# Reading an Interface Edit by Edit: A Nanobody on 4-Formylbenzenesulfonate Dehydrogenase

## The starting design

The target was 4-formylbenzenesulfonate dehydrogenase TsaC1/TsaC2, a bacterial enzyme; the chain used may be one domain of it. The binder was a nanobody, a single antibody domain that reaches its target mainly through three loops, CDR1, CDR2 and CDR3. Both the structures and the judgements of binding below were computed, and nothing was tested at the bench. Residues are numbered sequentially along each chain.

Target sequence: MFDLNGKVALVTGGASGIGLAISKTFARQGAQVHILELNAELAQQVAEEISKEGGKAQAHSVDISKQADVVKVIDAIAAEQQINILVNNAGIAHIGKADTTSESDFDRIYNVNIKGVYNCLFATIPHLKANGGGVILNMASIAATVGIPDRFAYSTAKGAVYSMTLSVARDYLGENIRCNSISPARVHTPFVDGFISKTYPGKEAEMFEKLSKTQPIGRMAKPEEIGALALYLCSDEAGFITGCDYLIDGGFEKLNN

Starting binder sequence: EVQLVESGGGLVQPGGSLRLSCAASGFTISSAFMAWFRQAPGKEREFVAESDTDGDTSYGASVVGRFTMSRDDSKNTVYLQMNSLRAEDTAVYYCAALFLDFDGFGFAYWGQGTLVTVSS

Here is the predicted structure of the unmutated complex.
Amino acid sequence: MFDLNGKVALVTGGASGIGLAISKTFARQGAQVHILELNAELAQQVAEEISKEGGKAQAHSVDISKQADVVKVIDAIAAEQQINILVNNAGIAHIGKADTTSESDFDRIYNVNIKGVYNCLFATIPHLKANGGGVILNMASIAATVGIPDRFAYSTAKGAVYSMTLSVARDYLGENIRCNSISPARVHTPFVDGFISKTYPGKEAEMFEKLSKTQPIGRMAKPEEIGALALYLCSDEAGFITGCDYLIDGGFEKLNN
Amino acid sequence: EVQLVESGGGLVQPGGSLRLSCAASGFTISSAFMAWFRQAPGKEREFVAESDTDGDTSYGASVVGRFTMSRDDSKNTVYLQMNSLRAEDTAVYYCAALFLDFDGFGFAYWGQGTLVTVSS
Repeated sequence: MFDLNGKVALVTGGASGIGLAISKTFARQGAQVHILELNAELAQQVAEEISKEGGKAQAHSVDISKQADVVKVIDAIAAEQQINILVNNAGIAHIGKADTTSESDFDRIYNVNIKGVYNCLFATIPHLKANGGGVILNMASIAATVGIPDRFAYSTAKGAVYSMTLSVARDYLGENIRCNSISPARVHTPFVDGFISKTYPGKEAEMFEKLSKTQPIGRMAKPEEIGALALYLCSDEAGFITGCDYLIDGGFEKLNN
Repeated sequence: EVQLVESGGGLVQPGGSLRLSCAASGFTISSAFMAWFRQAPGKEREFVAESDTDGDTSYGASVVGRFTMSRDDSKNTVYLQMNSLRAEDTAVYYCAALFLDFDGFGFAYWGQGTLVTVSS
């Protein structure tokens, strides 16, 4: 079950956090994983780790905000392999309100979190169509659908990704292309551990508990839990699922009352 | 744009008191962990105090019992009341706003700092 043998998957931001968990999970299930990352050294390190574990991975350094570069990388992959899966996970965060977000910061978030997803869709969908179908998974956020203070640019971008998911799912139904999104709340990554230990030495457990309690279930998600949902949604077993957003938020959106 | 502006620093005698203020703009302080750090010449930055989103406070060992941190959400401002000041409290004091975002992102915003000098 959830076998990806013979599948070729592109994962943007696939070398860290949630993206790393997705890359490793897909590779363990037999996929050839192409990691599209801005940080070339990190992406190469992760590809080597996956290979040492018996998986198949390749690193690609690319800025997803640059359409011509994205097209070049994806076309080169498509010339050698039939692409089956696109995971749009890369993104950056920002803190601000509508009237306190500078134009340059708004443009930066737009270019990566919105335009970057569009660029990867633009570059990949023609190949999925030519191959007779495929699967697209977009990382949204509870920020797309829940009012979160001080997240104007970030929430705007995640809302756009939510809408892109519906648009792509609708437009390519006849092309055997499924498109879904995942909306996490807080996820426990190594960045969280490093941030807590650097900022609150000697108080790490206390801070970790406070962050954990922001989800009604009482903890943060593990990246591997997101990876498992991504695996299911990109597998043949999820063939009836399209145009859906999947909350994986420990009750944050609907049970935080 | 997120900004933090410290004020209230200056020269004070040992045993004296100062109250530092940090006015925040561009975000709501109740949504962040607010903190004070200090850096003495030639030393690493040291944790002084923090106030969580519920208003609970904690302090560094070198200042506990002498410093008190508070928040005024209506003014979007945090304060550090410093009592029984000592020469070793001489430092540039920084206000920080600390965010841990939902998708595993975290980051900090820092003020420019305000100098406190404790000198006889």

CDR3 sat at the centre of the modelled interface. The binder's L98 and L100 lay against a greasy patch on the target that included V192, F195 and L211. Its F102 filled a pocket lined by the target's I142, I148, A185 and R186, while F99, F105 and F107 covered the loop around G91, A93 and I95. Charged and polar contacts ringed this core: binder D101 with target R151, binder D103 with target Y154, and binder D52 with target K210. CDR1 added contacts to the target's K97, P149 and D150.

Each variant below was built on the best design so far, called the template. Before reading on in each section, try to guess the outcome from the edit and the old contacts.

## 1. S31L

The first variant changed a CDR1 residue, S31L. In the template, the binder's S31 rested on the target's P149 and formed a hydrogen bond to D150.

The edit was predicted to be harmful, so the template stayed unchanged. The model could not place L31 with confidence, and neither old contact was seen again. A likely reason is that leucine's side chain is apolar and cannot form a hydrogen bond, which leaves D150 without its polar partner.

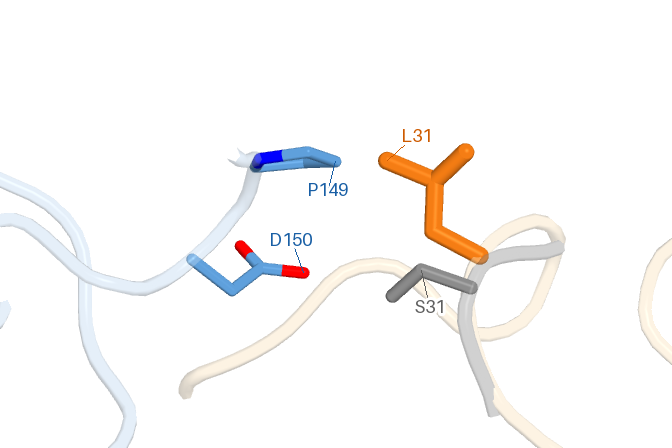
Close-up of S31L, with the old side chain gray, the new one orange, and target residues P149 and D150 blue. Dashes in these pictures mark polar contacts in a single prediction; the description keeps to bonds found in a majority of the models.

## 2. D56E

This variant carried D56E in CDR2. The binder's D56 was at the edge of the interface, only just within reach of the target's K210.

The edit was predicted to be harmless, with no real change in either direction, and the template was kept. E56 made the same marginal contact with K210. Aspartate and glutamate carry the same negative charge, so a swap at a position that touched so little probably had little to alter.

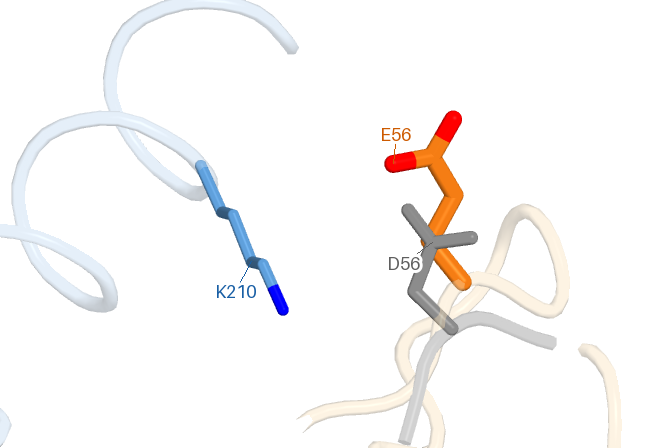
Close-up of D56E, with target residue K210.

## 3. L100F

Here the edit was L100F, in the middle of CDR3. The binder's L100 packed against V192 and L211 of the target, and its backbone formed a hydrogen bond to R186.

Predicted binding was stronger, and L100F was carried forward into the template. The backbone hydrogen bond to R186 remained. The new F100 side chain kept L211 and added F195 and I196, though V192 was no longer among its contacts and the binder's F105 lost its contact with A93. The larger aromatic ring probably covered more of this greasy patch.

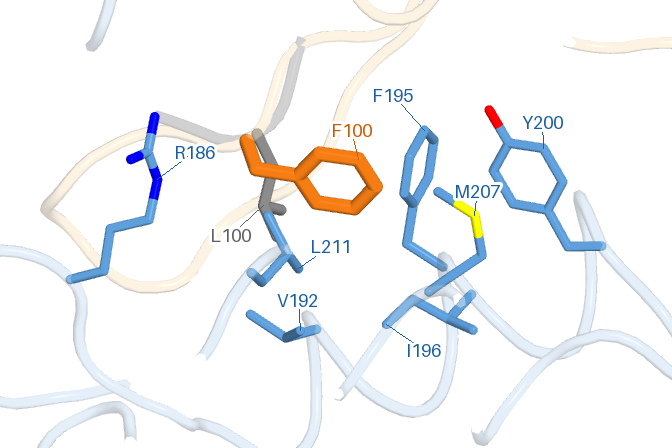
Close-up of L100F, with target residues R186, V192, F195, I196, Y200, M207 and L211.

## 4. Y59D

The next variant made the edit Y59D in CDR2. The binder's Y59 was held to the target's K203 by a hydrogen bond from its backbone, not from its aromatic side chain.

The modelled interaction became neither stronger nor weaker to any meaningful degree, and the template did not change. D59 was left with only a marginal contact to K203, and the backbone hydrogen bond was no longer seen. The interface apparently did not depend much on this peripheral contact.

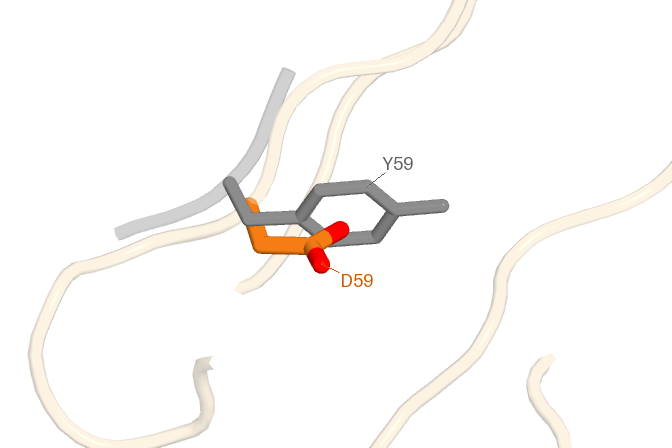
Close-up of Y59D; no target residue is close enough to be drawn.

## 5. F99M

This variant tested F99M in CDR3. The binder's F99 lay against I95, a target loop residue that the binder's V2 also touched.

The modelled interaction got weaker, and F99 was retained. M99 still reached I95, but V2 lost its contact there. Methionine is also greasy, so the likely difference is the loss of a flat aromatic ring.

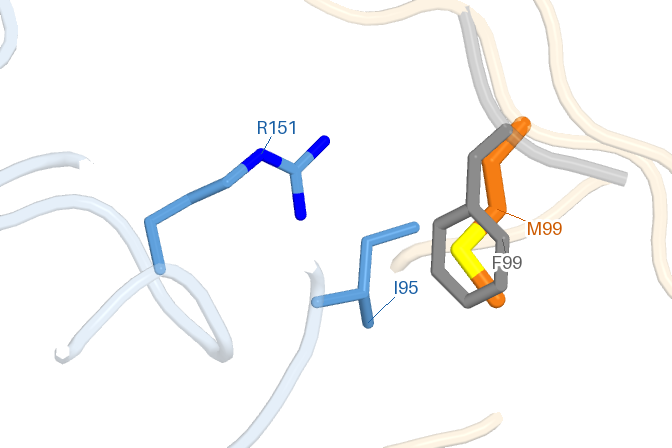
Close-up of F99M, with target residues I95 and R151.

## 6. F107G

The edit here was F107G, near the end of CDR3. The binder's F107 packed on the target's A93 and I95.

The predicted effect was negative, and the template was left alone. G107 made only a slight contact with F191. Some neighbours gained: the binder's D103 formed a salt bridge with K158, and F105 touched G91. Others lost out, as D101 left A93 and F105 left F191. Glycine has no side chain to cover the loop, and the new salt bridge evidently did not make up for that in the prediction.

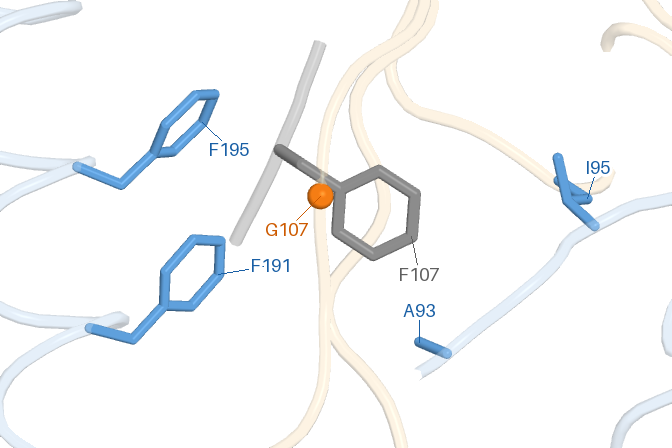
Close-up of F107G, with target residues A93, I95, F191 and F195.

## 7. F100S

This variant returned to position 100 with F100S. The template's F100 touched the target's F195, I196 and L211, with its backbone hydrogen-bonded to R186.

Predicted binding was weaker, so F100 stayed. S100 kept the backbone hydrogen bond and a contact with L211, but F195 and I196 were lost, and the neighbouring A108 of the binder also left F195. A small polar side chain is probably a poor match for a greasy patch.

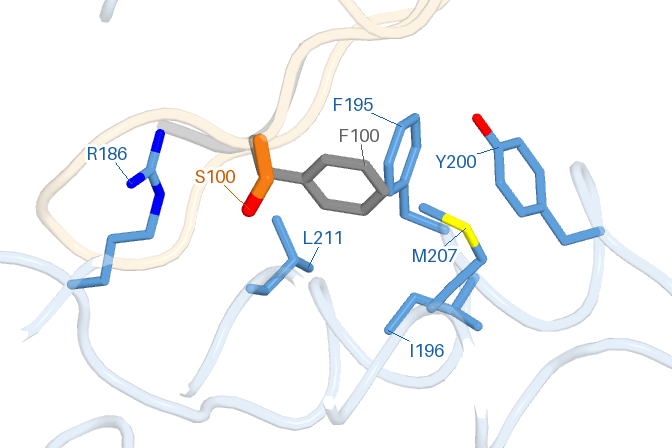
Close-up of F100S, with target residues R186, F195, I196, Y200, M207 and L211.

## 8. D101R and G104D

Two CDR3 edits came together here, D101R and G104D. The binder's D101 packed on A93 and formed a salt bridge with R151 of the target, while G104 made a backbone hydrogen bond to T189.

The pair was predicted to be harmful, and neither edit was kept. R101 touched A93 and gained a hydrogen bond to Y154, but its positive charge now sat close to the positive R151. D104 had no steady contact with the target. Repulsion between the two arginines is a plausible cause, though the pairing prevents blame from being assigned to either edit.

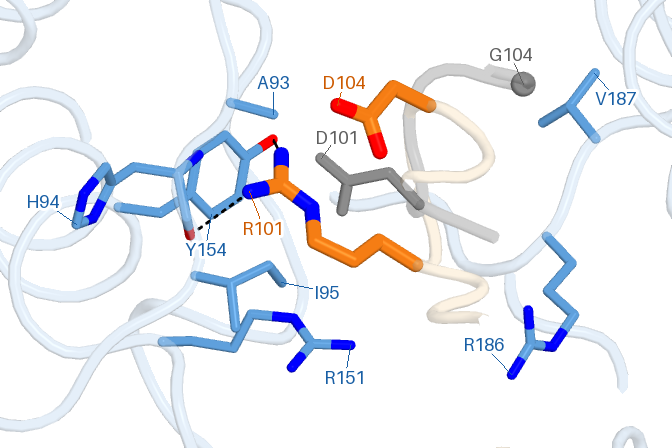
Close-up of D101R and G104D, with target residues A93, H94, I95, R151, Y154, R186 and V187.

## 9. F99P

Position 99 came up again, now as F99P. As before, the template's F99 packed on the target's I95.

This edit was predicted to be severely harmful, and the template stood. The model gave P99 no reliable position against the target. Proline is small, rigid and not aromatic, so it probably could neither replace the ring nor let the loop keep its shape.

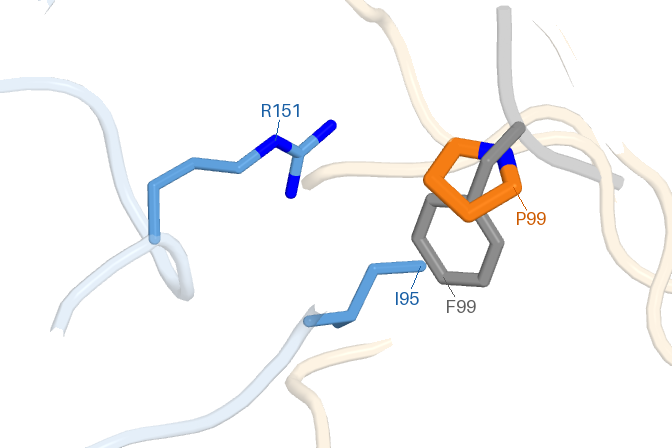
Close-up of F99P, with target residues I95 and R151.

## 10. D101F

This variant made a single edit at position 101, D101F. The D101 it replaced touched A93 and had its salt bridge with R151.

The predicted effect was close to nil, and D101 remained in the template. F101 gave up the salt bridge but lay against A93, I95, R151 and Y154. The binder's F105 gained A93, while F107 lost I95. Wider packing by the aromatic ring may have offset the lost charge pair.

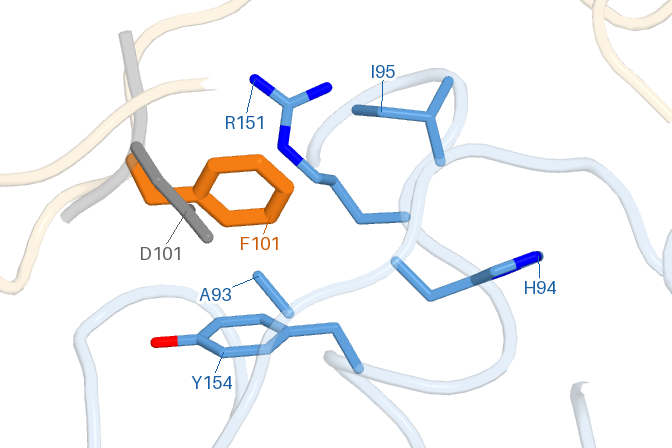
Close-up of D101F, with target residues A93, H94, I95, R151 and Y154.

## 11. L98V

The edit was L98V, at the start of CDR3. The binder's L98 packed on F195, T199 and Y200 of the target.

The edit was predicted to be helpful, and L98V joined L100F in the template. V98 kept F195 and Y200 but lost T199. Fewer contacts do not explain a gain, so the cause remains open; all that can be said is that a smaller greasy side chain was accepted here.

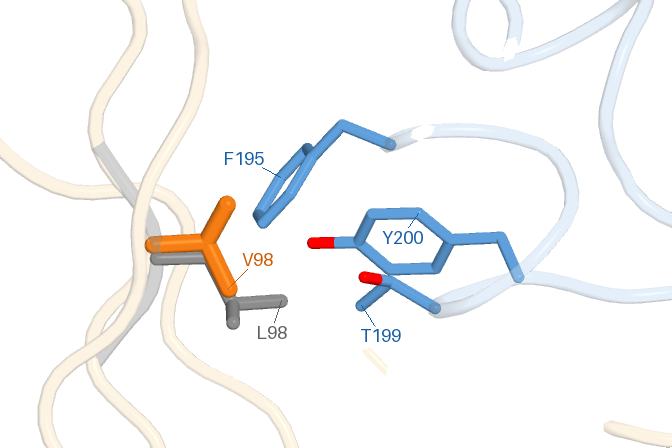
Close-up of L98V, with target residues F195, T199 and Y200.

## 12. F102L

This variant carried F102L. The binder's F102 filled the pocket formed by the target's I142, I148, A185 and R186.

Predicted binding was weaker, and F102 was kept. L102 held on to I142 alone. Elsewhere, the binder's F100 gained M207, but E50 lost M207 and S58 lost a hydrogen bond to E206. Leucine is greasy but smaller than phenylalanine, and it probably left the pocket underfilled.

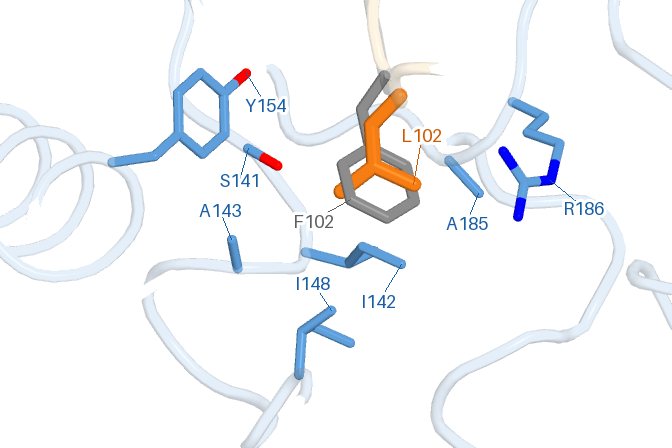
Close-up of F102L, with target residues S141, I142, A143, I148, Y154, A185 and R186.

## 13. F99Y and D103E

Two edits were made together, F99Y and D103E. The binder's F99 packed on I95, and D103 formed a hydrogen bond to Y154 of the target.

The modelled interaction got stronger, and both edits entered the template. Y99 kept I95 and added R151. E103 kept its hydrogen bond to Y154, touched G91 and formed a salt bridge with K158. F105 gained S16, while E50 lost Y200. The longer acidic side chain probably helped by pairing with the positive lysine, but the two edits were never separated.

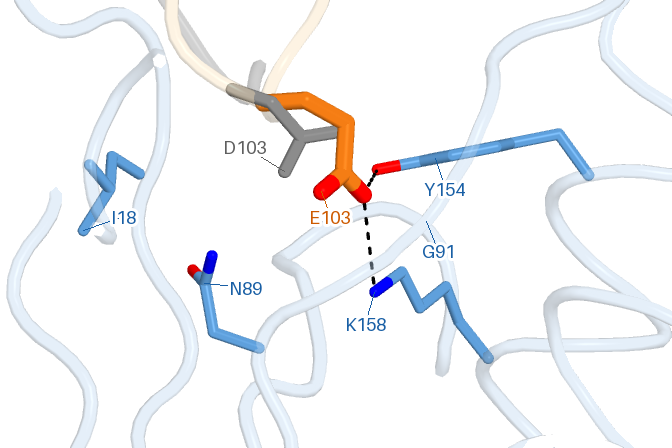
Close-up of D103E, with target residues I18, N89, G91, Y154 and K158.

## 14. F27L and G104Y

This variant combined F27L in CDR1 with G104Y in CDR3. The binder's F27 packed on D150, and G104 made its backbone hydrogen bond to T189.

The pair was predicted to be harmful by a wide margin, and the template was not changed. L27 only grazed K97 and D150. Y104 packed on I18, V187 and T189, but the backbone hydrogen bond was gone. T28 and Y99 each gained a hydrogen bond to D150, while F100 lost V192, E103 lost G91 and F105 lost S16. Crowding by the bulky tyrosine is one possible cause, but the two edits cannot be told apart.

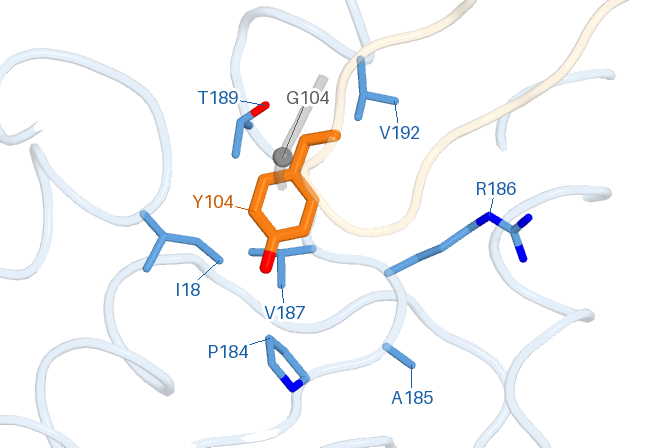
Close-up of G104Y, with target residues I18, P184, A185, R186, V187, T189 and V192.

## The final design

The best design carried L98V, F99Y, L100F and D103E, and its predicted binding was far stronger than that of the starting design.

Final binder sequence: EVQLVESGGGLVQPGGSLRLSCAASGFTISSAFMAWFRQAPGKEREFVAESDTDGDTSYGASVVGRFTMSRDDSKNTVYLQMNSLRAEDTAVYYCAAVYFDFEGFGFAYWGQGTLVTVSS

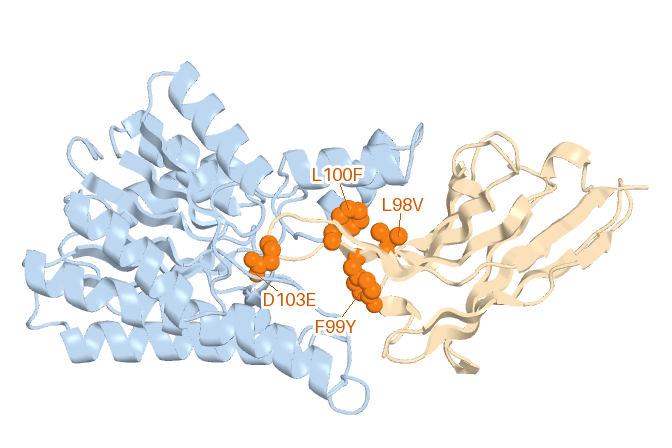
The whole final complex, with the target pale blue, the binder pale orange, and the side chains that differ from the start shown as orange spheres.

## What this target wants from a binder

The predictions favored a CDR3 that was greasy and aromatic at its core, with an acidic residue beside it. Position 100 faced the patch of F195, I196 and L211, where phenylalanine did better than leucine or serine. Position 102 needed phenylalanine to fill the pocket around I142 and I148. Position 107 needed a side chain over A93 and I95, as glycine was not enough. Position 98 accepted valine, for reasons the contacts did not show.

Position 99, against I95, called for an aromatic ring: methionine was worse and proline far worse, while tyrosine appeared only in a helpful pair. In that same pair, glutamate at 103 reached both Y154 and K158, making an acidic side chain there a reasonable choice.

Position 101 tolerated aspartate or phenylalanine, but a positive charge near R151 looks risky. G104 is best left alone, since both replacements came in harmful pairs, although neither was tested by itself. In CDR1, S31 was worth keeping for its polar contact with D150. Positions 56 and 59 in CDR2 mattered little in the changes tried, so they offer room to vary but little promise of gain.